# Side-chain swaps in a nanobody against a DUF2188 protein

The target is a bacterial DUF2188 domain-containing protein.

Target sequence: MTDKDRHVVPNPNGGWEVKKPGAGRASAHTDTQAQASARAREITANTGGETVVHGRDGRIRQKDTSPKGHDPNPPRDKR

Starting nanobody, numbered sequentially along the chain: QVQLVESGGGVVQPGRSLRLSCAASGSISSLNLIGWYRQAPGKQRELVASIIVFLDSINYADSVKGRFTISRDNSKNTMYLQMNSLKPEDTAVYYCYADSNSKVGSDPDGPGNYWGQGTQVTVSS

Predicted complex (target, then binder):
Amino acid sequence: MTDKDRHVVPNPNGGWEVKKPGAGRASAHTDTQAQASARAREITANTGGETVVHGRDGRIRQKDTSPKGHDPNPPRDKR
Amino acid sequence: QVQLVESGGGVVQPGRSLRLSCAASGSISSLNLIGWYRQAPGKQRELVASIIVFLDSINYADSVKGRFTISRDNSKNTMYLQMNSLKPEDTAVYYCYADSNSKVGSDPDGPGNYWGQGTQVTVSS
């Protein structure tokens, strides 16, 4: 796990959080997992890390690498 | 290989408390998830509480929120489940669980998943 990654986890007091490994404070708190996931992807698009979505049981349900491949200078995406 | 040993189960009256312990042994250099599951007769194994270790993120099943508290003592490689205000519905075998796997959709019975033998908790008038 790296400091570029963001984790979407349930908040014990309700809702969802975006957390950075090793940080004491959440990067965001939202009402829904979808909102937290969207926020996490915005952050990892800038950091180059992965967005890791955990289920309510704590298990990893999804991992999204930052934008497809490591295309740091693409004038256009190949999709 | 991680080995997990539970203790602290027993028979108690409704409204009472129990504290379960789970001692980990072997090499545990990279655990990702630790926690407690339970299985009542005729039911599927269900989550009780978990900690995502490197985030210190705690999760509870709705049925136990406000009554159960998961904790750990890293210096002893031990986690705990404090169970307050016990109800007959809490009767089950409680399993300590650890996961060193960071793979999406990993099988909880597959490689990198470790289970204790279970400890019986019975809540009965």

All structures and effects described here come from computational prediction, and none is confirmed by experiment.

## Round 1: Ser102Thr and Gly105Asn

Our model suggests that Ser102Thr with Gly105Asn enhances recognition of the target. Both CDR3 positions keep their backbone hydrogen bonds, to target Lys63 and Ile60 respectively, while binder Phe54 gains one to target Gly22. Replacing flexible glycine may steady the loop, though neither swap is tested alone. Both carry forward.

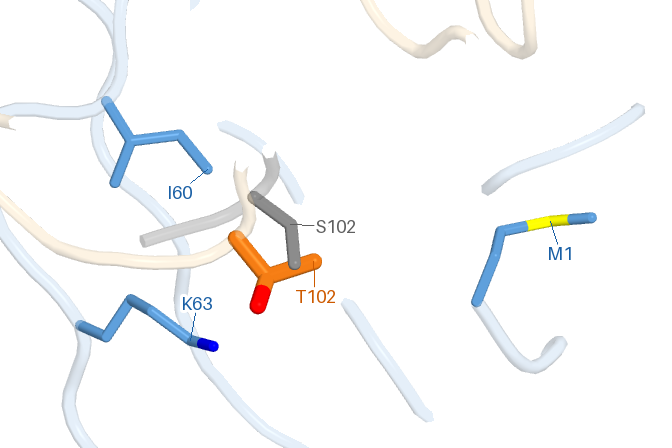
Ser102Thr near target Met1, Ile60 and Lys63, with the old side chain gray, the new one orange and target residues blue. Each close-up shows one of several predicted models, with close polar atoms joined by dashes; the text counts only contacts that most of the models share.

## Round 2: Asn105Arg

The Asn105Arg variant's engagement with the target likely fades. Asparagine pairs its backbone with target Ile60, whereas arginine finds no stable contact. A long, positive side chain may be unwelcome near the target's Arg59 and Arg61. Asn105 stays.

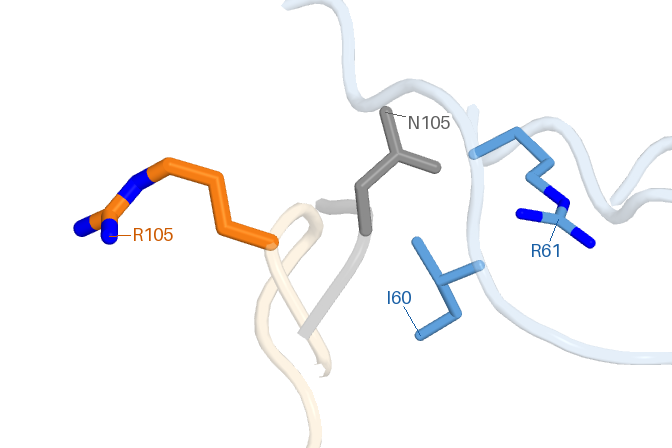
Asn105Arg beside target Ile60 and Arg61.

## Round 3: Val104Trp and Asp107Trp

By the model's reckoning, Val104Trp with Asp107Trp makes a far weaker binder than the best design so far. In CDR3, Val104 rests against target Arg61, Gln62 and Lys63; tryptophan shifts to Arg59 and Arg61. Trp107 also leans on Arg59, which the aspartate only grazes, and binder Asp99 loses its salt bridge there. The bulky rings may crowd the loop, and both are discarded.

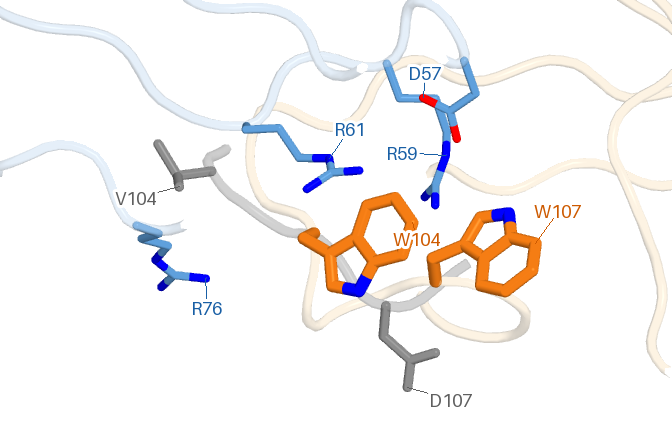
Val104Trp and Asp107Trp near target Asp57, Arg59 and Arg61, with the old binder overlaid on the new pose.

## Round 4: Thr102Arg

The Thr102Arg variant is predicted to bind the target about as well. The hydrogen bond to target Lys63 survives, presumably because it uses the binder's backbone, although binder Phe54 loses its bond to target Gly22. Thr102 is retained.

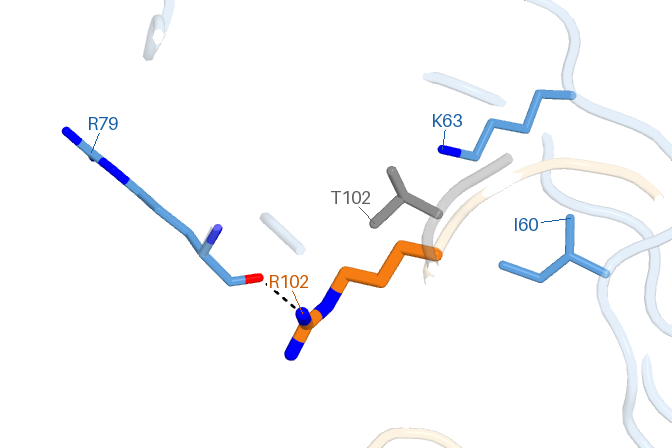
Thr102Arg near target Ile60, Lys63 and Arg79.

## Round 5: Lys103Tyr and Asn105Thr

Our model suggests that Lys103Tyr with Asn105Thr hinders recognition. Position 103 only brushes the target with either side chain, while Thr105 loses the backbone pairing with target Ile60. Threonine's branching close to the backbone may disturb that geometry, though the tyrosine could share responsibility. Neither is kept.

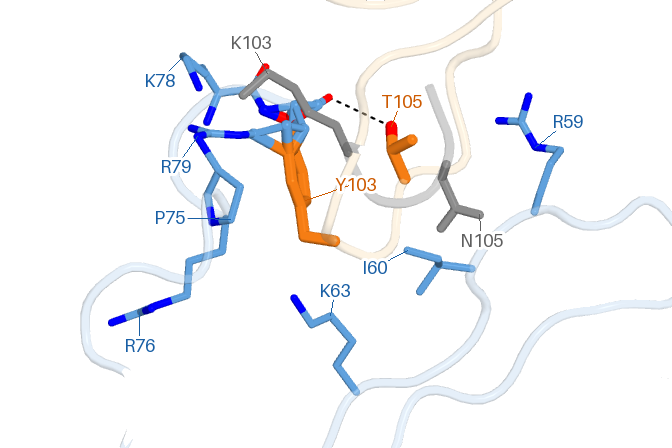
Lys103Tyr and Asn105Thr with target residues including Arg59, Ile60 and Lys63.

## Round 6: Ser106Lys and Asn113Phe

With Ser106Lys and Asn113Phe, engagement likely weakens. Both original CDR3 residues hydrogen-bond to target Arg59. Lysine makes no lasting contact, and phenylalanine can only lie against the arginine. Binder Tyr97 and Asp99 also lose their polar links to it, so this combined loss may explain the decline. Both swaps are dropped.

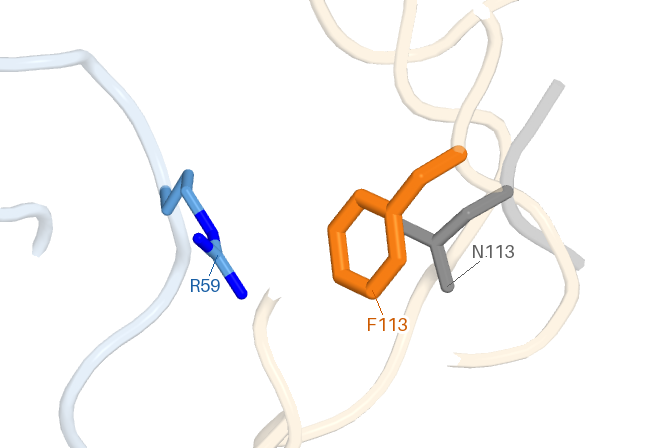
Asn113Phe beside target Arg59.

## Round 7: Val104Tyr and Ser106Asp

The model rates Val104Tyr with Ser106Asp a far weaker binder. Tyr104 lies against target Ile60 and Arg61, abandoning Gln62 and Lys63. Asp106 gives up serine's bonds to target Arg59, and binder Asn105 comes unpaired from Ile60. A large ring at 104 may again displace the loop, though the swaps are not separated here. The pair is set aside.

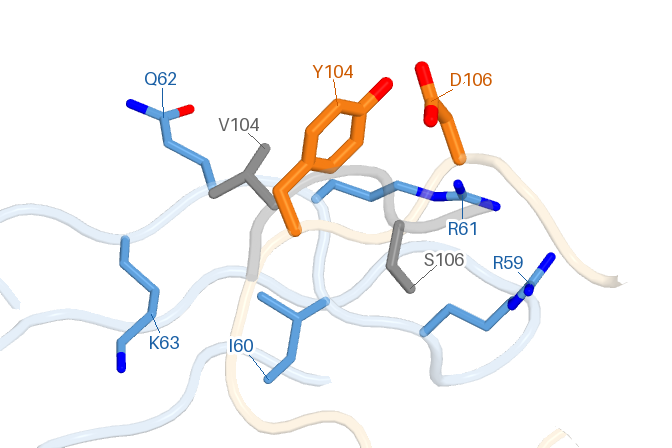
Val104Tyr and Ser106Asp along target Arg59 through Lys63.

## Round 8: Asn105Asp and Pro108Leu

The variant with Asn105Asp and Pro108Leu is expected to bind about as well as the best design so far. Aspartate, shaped like asparagine, preserves the backbone pairing with target Ile60 and adds a salt bridge to Arg61. Nearby in CDR3, Leu108 covers target Arg59 as proline does. The added bridge brings no net gain, and neither swap advances.

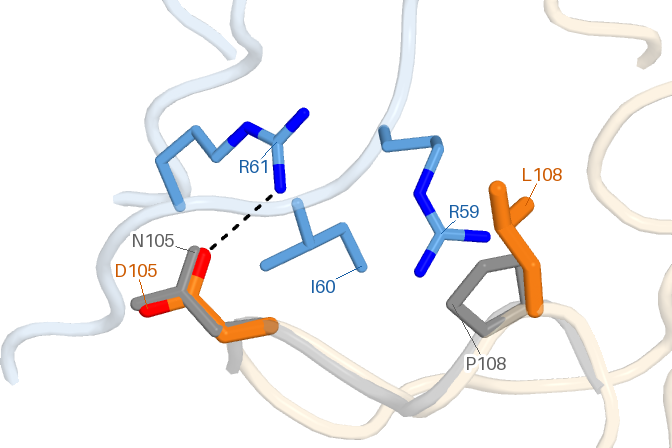
Asn105Asp and Pro108Leu beside target Arg59, Ile60 and Arg61.

## Round 9: Leu33Lys and Ser106Pro

Our model suggests that Leu33Lys with Ser106Pro severely hinders recognition. Leu33, in CDR1, normally sits against target Gly58 and Arg59, and Ser106 bonds to Arg59. The variant cannot be placed reliably on the target, so contacts offer no explanation. Charge repulsion from lysine or a backbone constrained by proline are possibilities. Both are discarded.

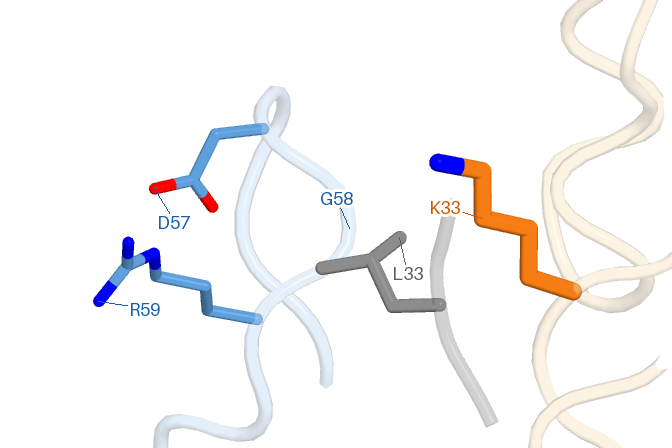
Leu33Lys near target Asp57, Gly58 and Arg59.

## Round 10: Ser106Leu

The Ser106Leu variant's engagement likely remains steady. Leucine lacks serine's hydroxyl but keeps the backbone bond to target Arg59 and rests against Arg61. Elsewhere, binder Tyr37 gains a hydrogen bond to target Asp57, while binder Tyr97 and Asp99 lose polar links to Arg59. These changes may offset one another. Ser106 stays.

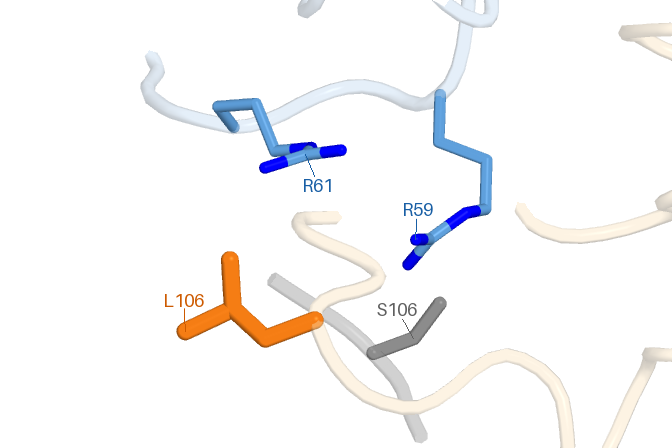
Ser106Leu near target Arg59 and Arg61, with the old binder overlaid on the new pose.

## Round 11: Leu33Ala

By the model's reckoning, Leu33Ala is a stronger binder than the best design so far. Alanine still touches target Gly58 but releases Arg59. Binder Asn32 now hydrogen-bonds to the Gly58 backbone, and framework residues Tyr37 and Leu47 reach target Asp57 and Arg56, respectively. Although some other hydrogen bonds disappear, the smaller side chain seems to let this target loop settle closer. Ala33 carries forward.

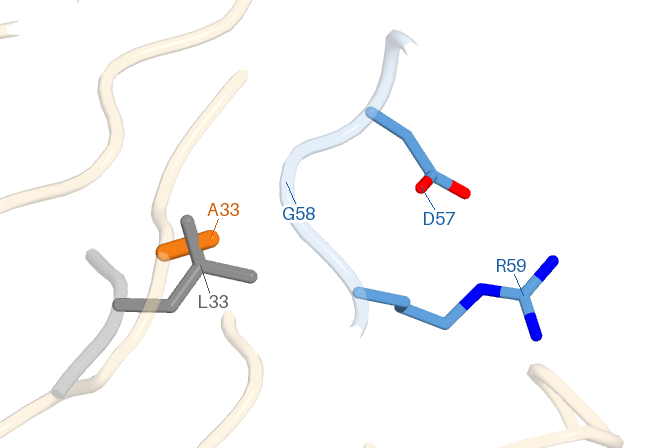
Leu33Ala beside target Asp57, Gly58 and Arg59.

## Round 12: Val104Ile and Asn105Gly

The variant with Val104Ile and Asn105Gly is predicted to bind worse. Isoleucine matches valine's contacts with target Arg61 and Gln62. Glycine keeps the Ile60 pairing but loses the packing and backbone bond that Asn105 now makes with target Arg59. That loss is the likelier cause, though it is not isolated. Neither swap is kept.

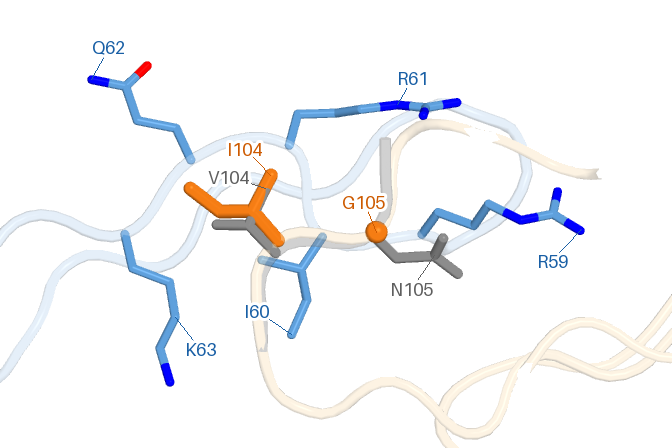
Val104Ile and Asn105Gly along target Arg59 through Lys63.

## Round 13: Ala33Ile

Our model suggests that Ala33Ile hinders recognition. Isoleucine regains contact with target Arg59, as do the polar groups of binder Tyr97 and Asp99. However, the contacts that Asn32, Tyr37 and Leu47 gained with alanine all vanish. Bulk here apparently holds the target loop away, so Ala33 stays.

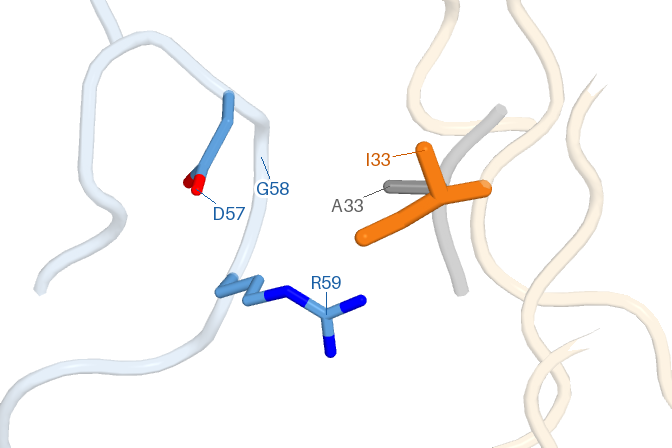
Ala33Ile beside target Asp57, Gly58 and Arg59.

## Round 14: Ala33Asn and Phe54Glu

With Ala33Asn and Phe54Glu, engagement likely fades. Asn33 hydrogen-bonds to the target's Gly58 backbone, but binder Asn32 and Tyr37 lose their bonds to that loop. In CDR2, Phe54 covers target Met1, His7 and Pro21, whereas glutamate reaches only Met1. Either added size at 33 or the lost ring could be responsible. Both swaps are dropped.

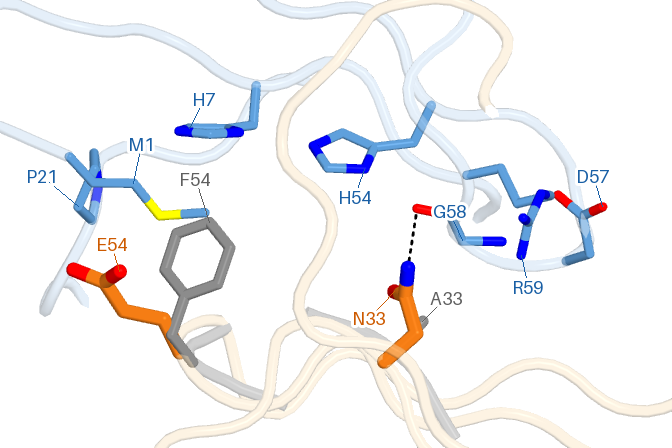
Ala33Asn and Phe54Glu with target residues including Met1, His7, Pro21 and Gly58.

## Round 15: Leu55Phe and Ser106Asp

The model rates Leu55Phe with Ser106Asp a stronger binder. In CDR2, Leu55 touches target His7 and makes a backbone bond to Lys19. Phenylalanine trades that bond for broad packing across Met1, His7, Lys19 and Pro21, while binder Phe54 leaves His7. Position 106 now only skims the target with either side chain. The ring therefore seems the likelier contributor, although aspartate's charge may suit the nearby arginines. Both carry forward.

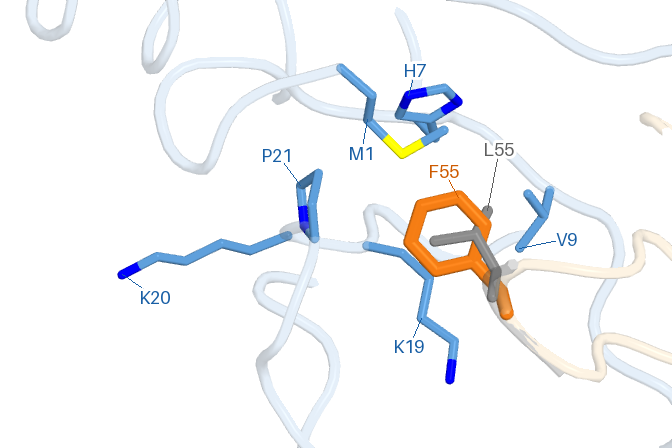
Leu55Phe with target residues including Met1, His7, Lys19 and Pro21.

## Round 16: Asp99Ser and Asn105Ser

The variant with Asp99Ser and Asn105Ser is predicted to bind far worse. Both CDR3 positions lose their packing against target Arg59. Ser105 keeps a backbone bond to Arg59 but loses the Ile60 pairing, and binder Asn32 and Asn59 lose hydrogen bonds to the target backbone. The short serines may leave Arg59 poorly supported. Neither is adopted.

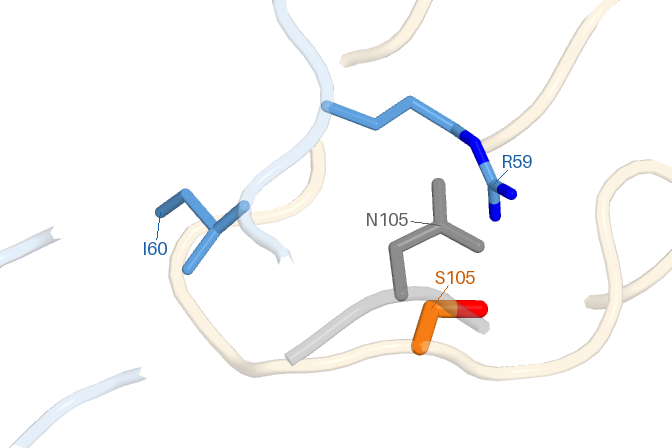
Asn105Ser beside target Arg59 and Ile60.

## The resulting design

The best design overall comes from round 15 and carries Leu33Ala, Leu55Phe, Ser102Thr, Gly105Asn and Ser106Asp. Its interface is modelled with confidence, and it is predicted to bind far better than the starting nanobody.

Final sequence: QVQLVESGGGVVQPGRSLRLSCAASGSISSLNAIGWYRQAPGKQRELVASIIVFFDSINYADSVKGRFTISRDNSKNTMYLQMNSLKPEDTAVYYCYADSNTKVNDDPDGPGNYWGQGTQVTVSS

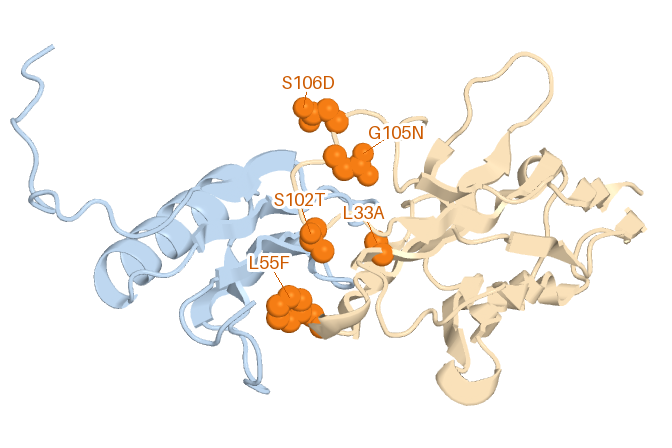
The final complex, with the target pale blue, the binder pale orange and side chains that differ from the start as orange spheres.

## What this target wants from a binder

The predictions favor a close fit around the target's Arg56–Arg59 loop. Small alanine at binder position 33 appears to make room for hydrogen bonds from Asn32 and Tyr37 and packing from Leu47. Binder Ser50 and Asn59 bond to the loop's backbone, while Tyr97, Asp99 and Pro108 surround target Arg59.

Along target Ile60–Lys63, the predictions favor backbone bonding from CDR3, with compact valine at 104 and asparagine, or possibly aspartate, at 105. Positions 102 and 106 are more tolerant. In CDR2, they favor nonpolar Ile52 against target Val9, His54 and Gly58, and aromatic rings at 54 and 55 over the patch around target Met1 and Pro21.

The predictions argue against larger side chains at 33 and arginine at 105. On the less direct evidence of paired swaps, they also disfavor large rings at 104, glutamate at 54, lysine near target Arg59, and shortening the side chains at 99 and 105.